User: Here are a target, ureidoglycolate lyase from Acetobacteraceae, and a nanobody binder.

Target: MRSISLRAEAATAENVAPFGTLMGPTAPAPVIRSPFYGDRVALRKPGRFVADDTLEFTVATLERRPLRVVWMERHFLHTQSFFPLGGRPFLMVLAPPGDGELPVLEEARALIFDGSAGLMLHLGTWHEFPLALVDATSLIIAIRRDTARDLQHVQGNEARGPDLDKKDIAARLGVTISVDL

Starting design: EVQLVESGGGVVQPGRSLRLSCAASGFTFRDYYMHWVRQAPGKGLEWIGNIFFNVLIHYNPSLKSLVTISRDDSTNTLYLQMNSLRAEDTAIYYCARSAEPALYVKGPGGLAYWGKGTLVTVSS

This is the structural model for those sequences.
């Protein structure tokens, strides 16, 4: 079994860009002024949420678990998004979209979001479910309804559907993947 | 009991560098944002920055080019490196901890525990 260790990095608009869009107050997008509220409201549109169907919002409460990556998943029909509650950080392990059936682990990154910003994934971005760095860390997750349903149907330690490709990466690639903080 | 003890202050000449340390005890150091704050004579508190693990580091934009914050979680020590010091950097420098684990706070508000501070005087 081969070992891979990813050094955790602080998420920035620049290093998130291969995987998705940093969704927060420092997002690199022009300010749009409100015609109703003037200077009291500044809007930015750093990215377009894409979905073909009904979304739902899941509230996830995370306990710490070992900083190891077993599964990675990707979605093709919505730009799944993760938004922190309570200002607590969360860790994402990400690999960019690609044409293959598996993530290219040499391009994988471990990024820590500091609790001030969320992440909107590109279509096809490989990701592990968020990891908590302290117990009782909450996120709002915007997810396609049918994709959330399909995640409940496990076959062979994996899940799939029209918008879901969740694979046991550790088994398929014969690797132990960990994150160093 | 939470304790934060700053050290490394003193008199330095303009243009020189100085490294401050903060020894922490009484809590699980690695689980908290740690902060540096300073107070110049006759002025209010000025937040310098914070750090969570050696990964999430945030600075007051006006000081970002002048300082570097780091920590050593194995020795429960917080550091502030200051370079190219100027007379206006004369201040009492405080180490502070957020109220709750991993709480993201920018600024002196919401900081629950403070050290006594260490004086830095930049003087020719």
């Amino acid at each position: 079994m081969r070992s891979i260790s990813l050094r955790a990095e602080a998420a920035t608009a620049e290093n998130v860009a291969p995987f998705g869009t940093l969704m927060g107050p420092t997002a690199p997008a022009p300010v749009i002024r409100s015609p109703f509220y003037g200077d009291r409201v500044a809007l930015r549109k750093p990215g377009r949420f894409v979905a073909d169907d009904t979304l739902e919002f899941t509230v996830a409460t995370l306990e710490r678990r070992p900083l190891r990556v077993v599964w990675m998943e990707r979605h093709f029909l919505h730009t799944q998004s993760f938004f922190p509650l309570g200002g607590r950080p969360f860790l994402m392990v990400l690999a960019p979209p690609g044409d293959g059936e598996l993530p290219v682990l040499e391009e994988a990154r471990a990024l820590i979001f500091d609790g001030s910003a969320g992440l909107m994934l590109h279509l096809g971005t490989w990701h592990e479910f968020p990891l908590a760095l302290v117990d009782a860390t909450s996120l709002i997750i915007a997810i396609r309804r049918d994709t959330a349903r399909d995640l409940q149907h496990v076959q062979g330690n994996e899940a799939r559907g029209p918008d879901l490709d969740k694979k046991d990466i550790a088994a398929r690639l014969g690797v132990t993947i960990s994150v160093d903080l | 009991e939470v304790q934060l003890v700053e050290s490394g202050g003193g008199v330095v000449q303009p243009g020189r560098s100085l490294r401050l340390s903060c020894a922490a005890s009484g809590f699980t150091f690695r689980d908290y944002y740690m902060h540096w704050v300073r107070q110049a004579p006759g002025k209010g508190l000025e937040w310098i920055g914070n750090i969570f693990f050696n990964v999430l580091i945030h600075y007051n934009p006006s000081l970002k080019s002048l300082v570097t914050i780091s920590r050593d979680d194995s020795t429960n020590t917080l550091y502030l490196q200051m370079n190219s010091l100027r007379a206006e950097d004369t201040a009492i420098y405080y180490c502070a901890r957020s109220a709750e684990p991993a709480l993201y706070v920018k600024g002196p508000g919401g900081l629950a525990y403070w050290g006594k501070g260490t004086l830095v005087t930049v003087s020719s």

How does the binder sit?

Model: Its CDR2 lays Phe52, Phe53, Val55 and Leu56 across a mostly nonpolar target patch that includes Ala10, Pro89, Ile112, Leu133 and Leu181. Binder His58 hydrogen-bonds to target Asp114, while CDR3 reaches target Arg88, Pro89, Ser116 and Val134. Numbering is sequential along each chain, not by an antibody scheme. All structures and effects here are predicted, not measured. Each design is compared with the template, the best design so far.

User: Binder Val55 rests against target Glu9, Ala10 and Ile112. Does the V55M design bind more tightly or more loosely than the template?

Model: More loosely, by prediction. No reliable pose emerges, so it is only an inference that the longer methionine fits poorly. Valine stays.

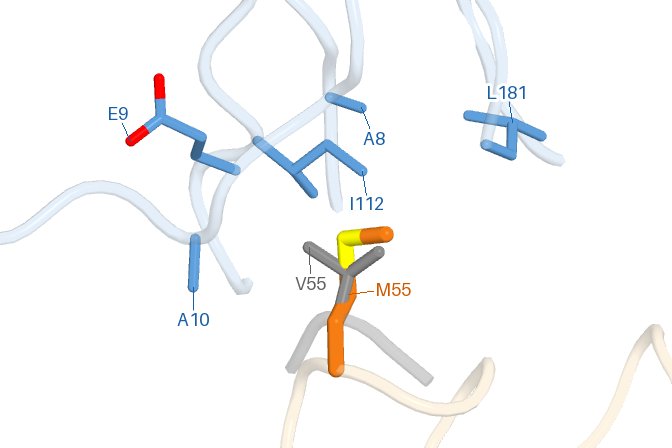
V55M, with the old side chain gray, the new one orange, and target residues including Ala10 and Ile112 blue. Each close-up shows one of several predicted models, with close polar atoms joined by dashes; the discussion ignores those that don't recur across predictions.

User: Binder Arg30 has no lasting target contact. Is R30A likely to gain or lose affinity?

Model: Likely neither; predicted affinity holds. Alanine makes no lasting contact either, which probably explains the tolerance. The template is unchanged.

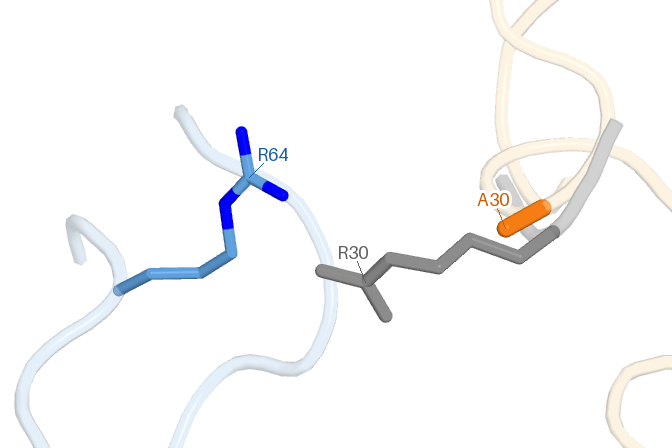
R30A, shown with target Arg64.

User: Binder Phe52 lies against target Pro89 and Leu133. Does F52D damage binding?

Model: It does; predicted binding suffers badly, and the model settles on no dependable pose. Aspartate probably puts a charge where an aromatic ring covers nonpolar surface. Phenylalanine stays.

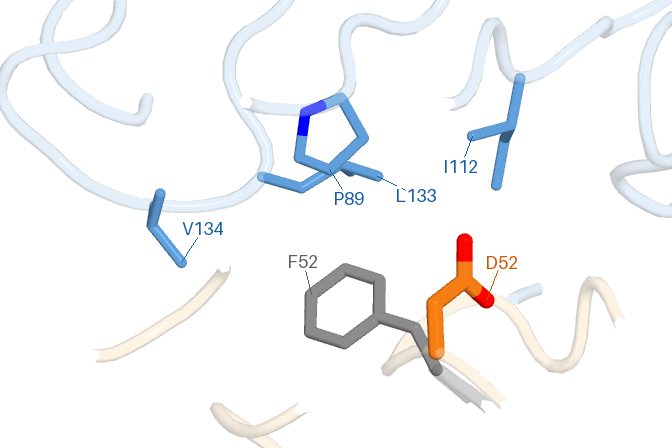
F52D laid onto the template's pose, with target Pro89 and Leu133.

User: Binder Asp31 only grazes target Arg64 and Val134. Predict the effect of D31E on complex formation.

Model: It is predicted to be essentially unaffected. Glutamate forms a salt bridge with target Arg64, but the cost of ordering and desolvating it may cancel the gain. Aspartate stays.

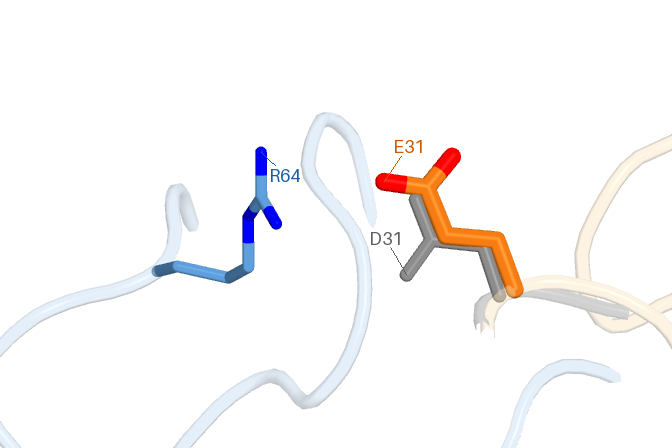
D31E, shown with target Arg64.

User: Binder Ala102 sits against target Pro89 and Val134. Does A102G make the association less stable?

Model: No, the modelled association becomes more stable. Glycine only brushes target Gly87, Arg88, Pro89 and Val134, but binder Pro101 gains a backbone hydrogen bond to target Arg88. Glycine's flexibility may let the loop settle better. A102G joins the template.

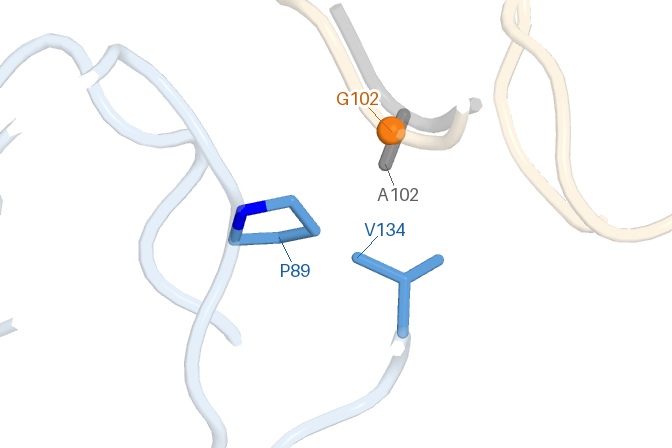
A102G, shown with target Pro89 and Val134.

User: Binder Phe53 contacts target Leu133 and Leu181, and binder Val55 contacts target Glu9, Ala10 and Ile112. Would F53L+V55I bind any differently?

Model: Yes, it is predicted to bind more strongly. Leucine only skims the phenylalanine's partners, while isoleucine keeps valine's and adds target Leu181. Its extra carbon may fill the patch better, though neither substitution is tested alone. Both carry forward.

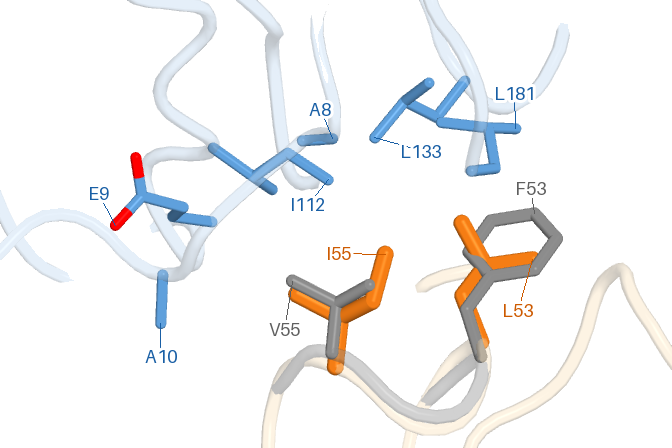
F53L+V55I, shown with target Ala10, Ile112, Leu133 and Leu181.

User: Binder Tyr104 leans on target Ser116. Does Y104L bind more tightly or more loosely?

Model: More tightly, in the prediction. Leucine lies against target Asp114 instead, and may fit this loop more easily than a bulky ring does. It enters the template.

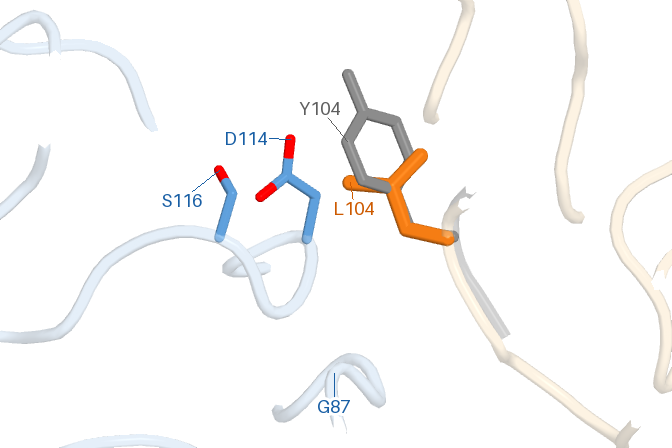
Y104L, shown with target Gly87, Asp114 and Ser116.

User: Binder Leu53 skims target Leu133 and Leu181, and binder Leu104 meets target Asp114. Is L53I+L104N likely to gain or lose affinity?

Model: It is expected to lose affinity. Isoleucine packs against target Leu181, while asparagine hardly reaches target Gly87 and Asp114. Lost packing at binder position 104 is a plausible cause, but the two effects cannot be separated. Neither substitution is kept.

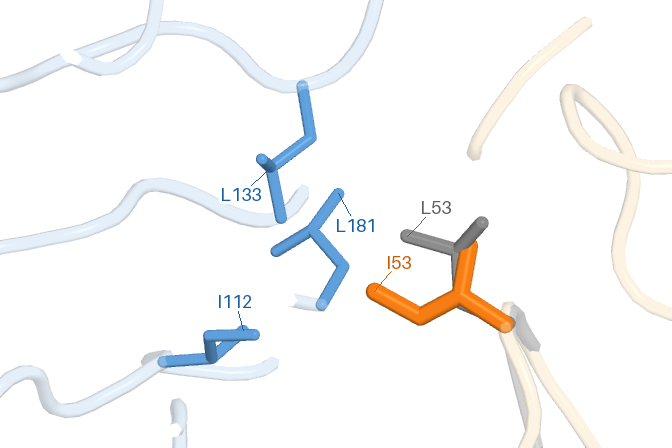
L53I, shown with target Ile112, Leu133 and Leu181.

User: In the current template, binder Asp31 forms a salt bridge with target Arg64, and binder Leu104 still meets target Asp114. Does D31Y+L104K damage binding?

Model: It does; computed binding suffers greatly. Tyrosine hydrogen-bonds to and lies against target Arg64, and lysine forms a salt bridge with target Asp114. Binder Leu103 gains contact with target Gly87, while binder Phe52 loses target Val134. These contacts do not readily explain so large a drop, or show which substitution causes it. The template stands.

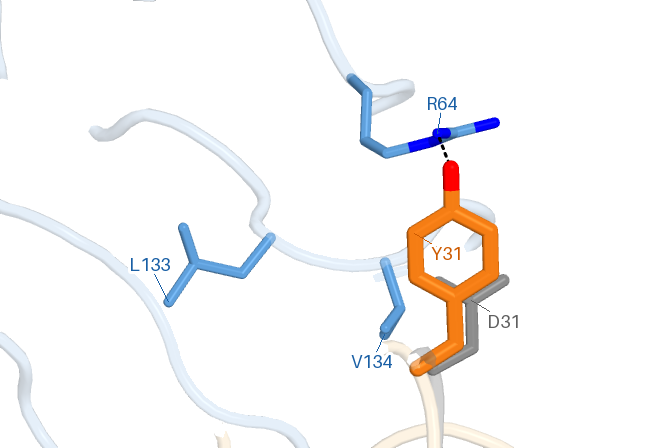
D31Y, shown with target Arg64, Leu133 and Val134.

User: Binder Leu56 nestles against target Ala10, Ile112 and Asp114. Predict the effect of L56E on complex formation.

Model: It is predicted to be strongly disfavoured. Glutamate still touches target Ala10 and Ile112, and binder Leu103 picks up target Gly87, but the new negative charge sits close to target Asp114. Repulsion and partial burial of that charge are the likely costs. Leucine stays.

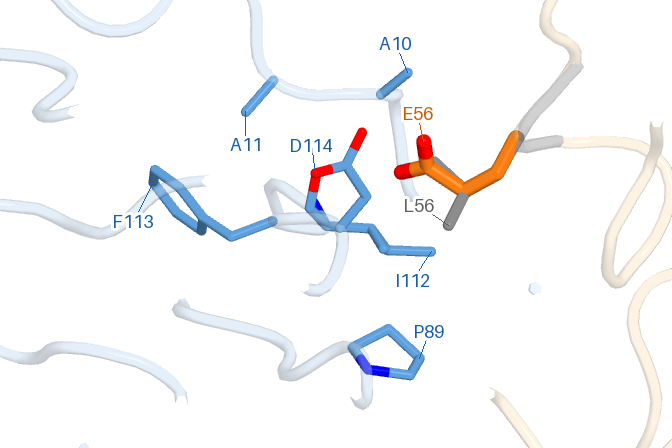
L56E, shown with target Ala10, Ile112 and Asp114.

User: Binder His58 touches and hydrogen-bonds to target Asp114. Does H58N make the association less stable?

Model: No, predicted stability is about the same. Asparagine has no persistent target contact, suggesting that histidine's bond adds little net stability. The template keeps histidine.

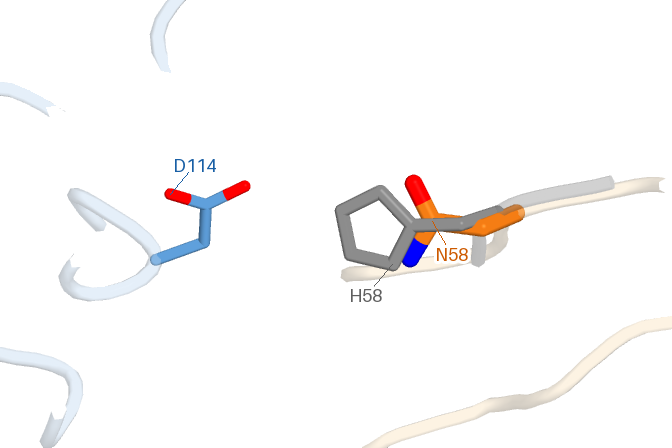
H58N, shown with target Asp114.

User: Binder Leu104 rests on target Asp114. Would L104I bind any differently?

Model: Yes, more strongly, as modelled. Isoleucine packs against target Gly87, Asp114 and Gly115, and its backbone hydrogen-bonds to that of Gly87. Binder Tyr33 gains a hydrogen bond to the backbone of target Asp114, binder Lys106 forms a salt bridge with the same aspartate, and binder Asp31 meets target Val134. Branching close to the backbone may hold CDR3 in a shape that suits these target loops. L104I carries forward.

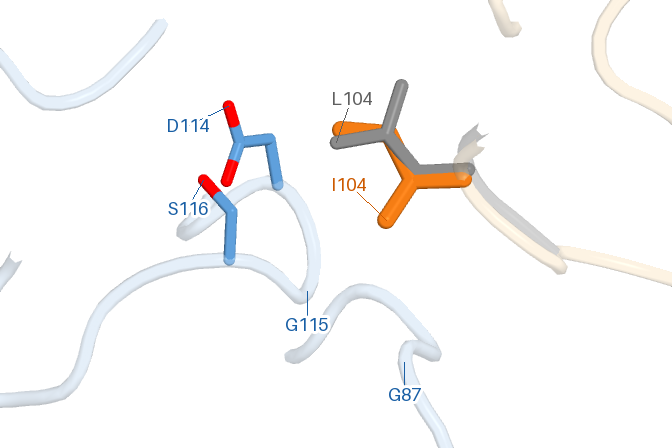
L104I, shown with target Gly87, Asp114 and Gly115.

User: Binder Ile55 contacts target Glu9, Ala10, Ile112 and Leu181. Does I55G bind more tightly or more loosely?

Model: Far more loosely, by prediction. Glycine just grazes target Ala10, and binder Asp31 loses target Val134. Removing the side chain probably leaves a gap over the nonpolar patch. Isoleucine stays.

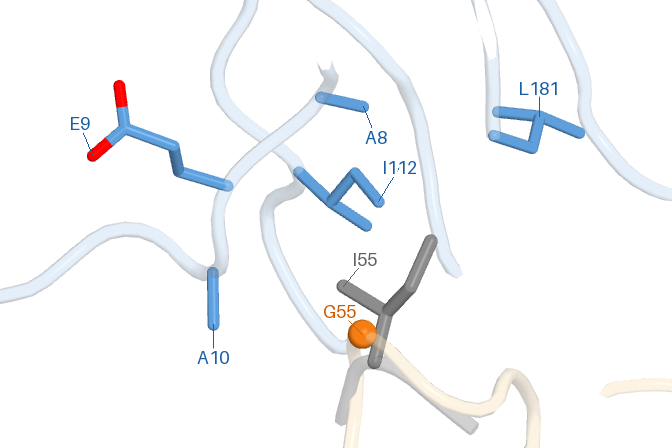
I55G, shown with target Glu9, Ala10, Ile112 and Leu181.

User: Binder His58 still touches and hydrogen-bonds to target Asp114. Is H58Y likely to gain or lose affinity?

Model: It is expected to lose affinity. Tyrosine keeps both interactions, and binder Leu53 gains packing with target Leu133. However, binder Tyr33 loses its bond to target Asp114, and binder Leu103 and Ile104 lose target Arg88 and Gly115, respectively. The larger ring may nudge the surrounding interface out of place. Histidine stays.

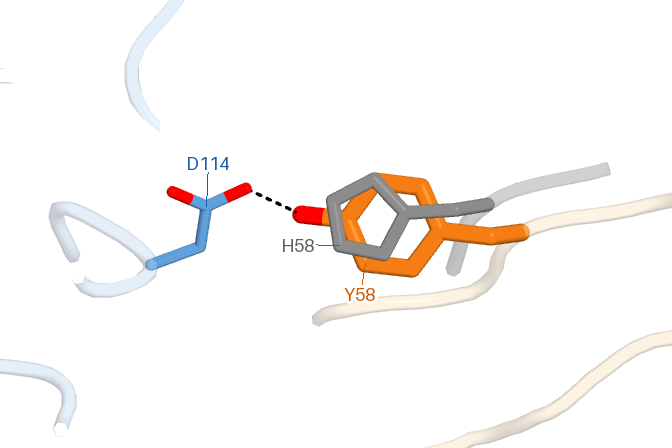
H58Y, shown with target Asp114.

User: Binder Ile104 fits against target Gly87, Asp114 and Gly115, with a backbone bond to that Gly87. Does I104H damage binding?

Model: It does; predicted binding suffers. Histidine only brushes target Gly87 and Asp114. Binder Tyr33 and Lys106 lose their bonds to target Asp114, and binder Leu103 loses target Arg88. A flat, polar ring seems unable to support the same loop arrangement. Isoleucine stays.

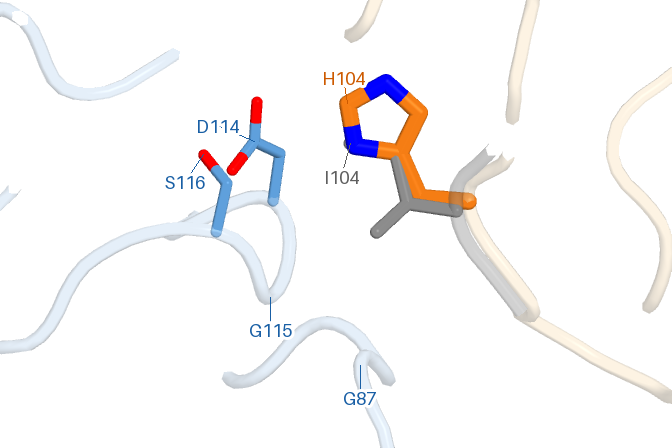
I104H, shown with target Gly87, Asp114 and Gly115.

User: Binder Phe52 covers target Pro89, Leu133 and Val134, and binder Leu56 meets target Ala10, Ile112 and Asp114. Does F52L+L56Y make the association less stable?

Model: Yes, the modelled association becomes much less stable, with no trustworthy pose to inspect. Shrinking one side chain while enlarging the other may spoil the fit of CDR2, but either could be responsible. Neither is kept.

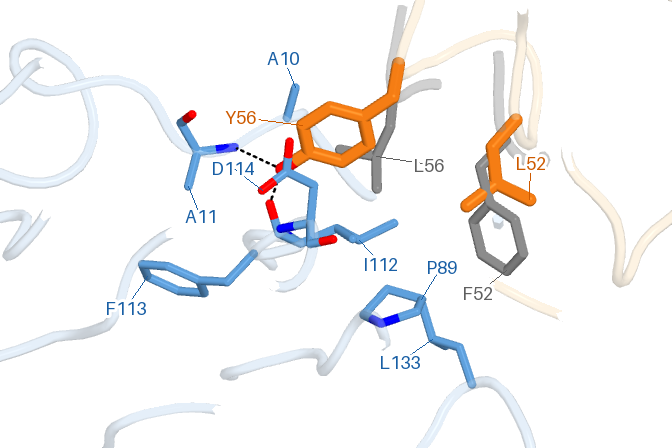
F52L+L56Y, shown with target Ala10, Pro89, Ile112, Asp114 and Leu133.

User: Which design is best overall, and what does this target want?

Model: The best carries F53L+V55I+A102G+Y104I. It is predicted to bind far better than the starting design, with a confidently modelled interface.

Final design: EVQLVESGGGVVQPGRSLRLSCAASGFTFRDYYMHWVRQAPGKGLEWIGNIFLNILIHYNPSLKSLVTISRDDSTNTLYLQMNSLRAEDTAIYYCARSAEPGLIVKGPGGLAYWGKGTLVTVSS

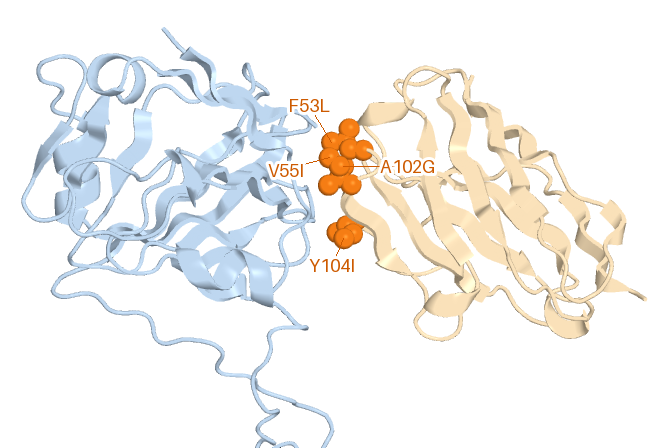
The final complex, with the target pale blue, the binder pale orange, and side chains that differ from the start as orange spheres.

The predictions favour a hydrophobic CDR2 matched to the target's nonpolar patch: binder Phe52 over target Pro89, Leu133 and Val134, and binder Ile55 and Leu56 over target Ala10 and Ile112. In CDR3 they favour glycine at 102 and a branched aliphatic residue at 104, preferably isoleucine, accompanied by hydrogen bonds to target Gly87, Arg88 and Asp114. The binder tolerates alanine at 30, glutamate at 31 and asparagine at 58.

They disfavour acidic residues at binder positions 52 and 56, glycine or methionine at 55, tyrosine at 58, and the ring side chains tried at 104. A new salt bridge is no guarantee of better predicted binding; close fit appears to matter more.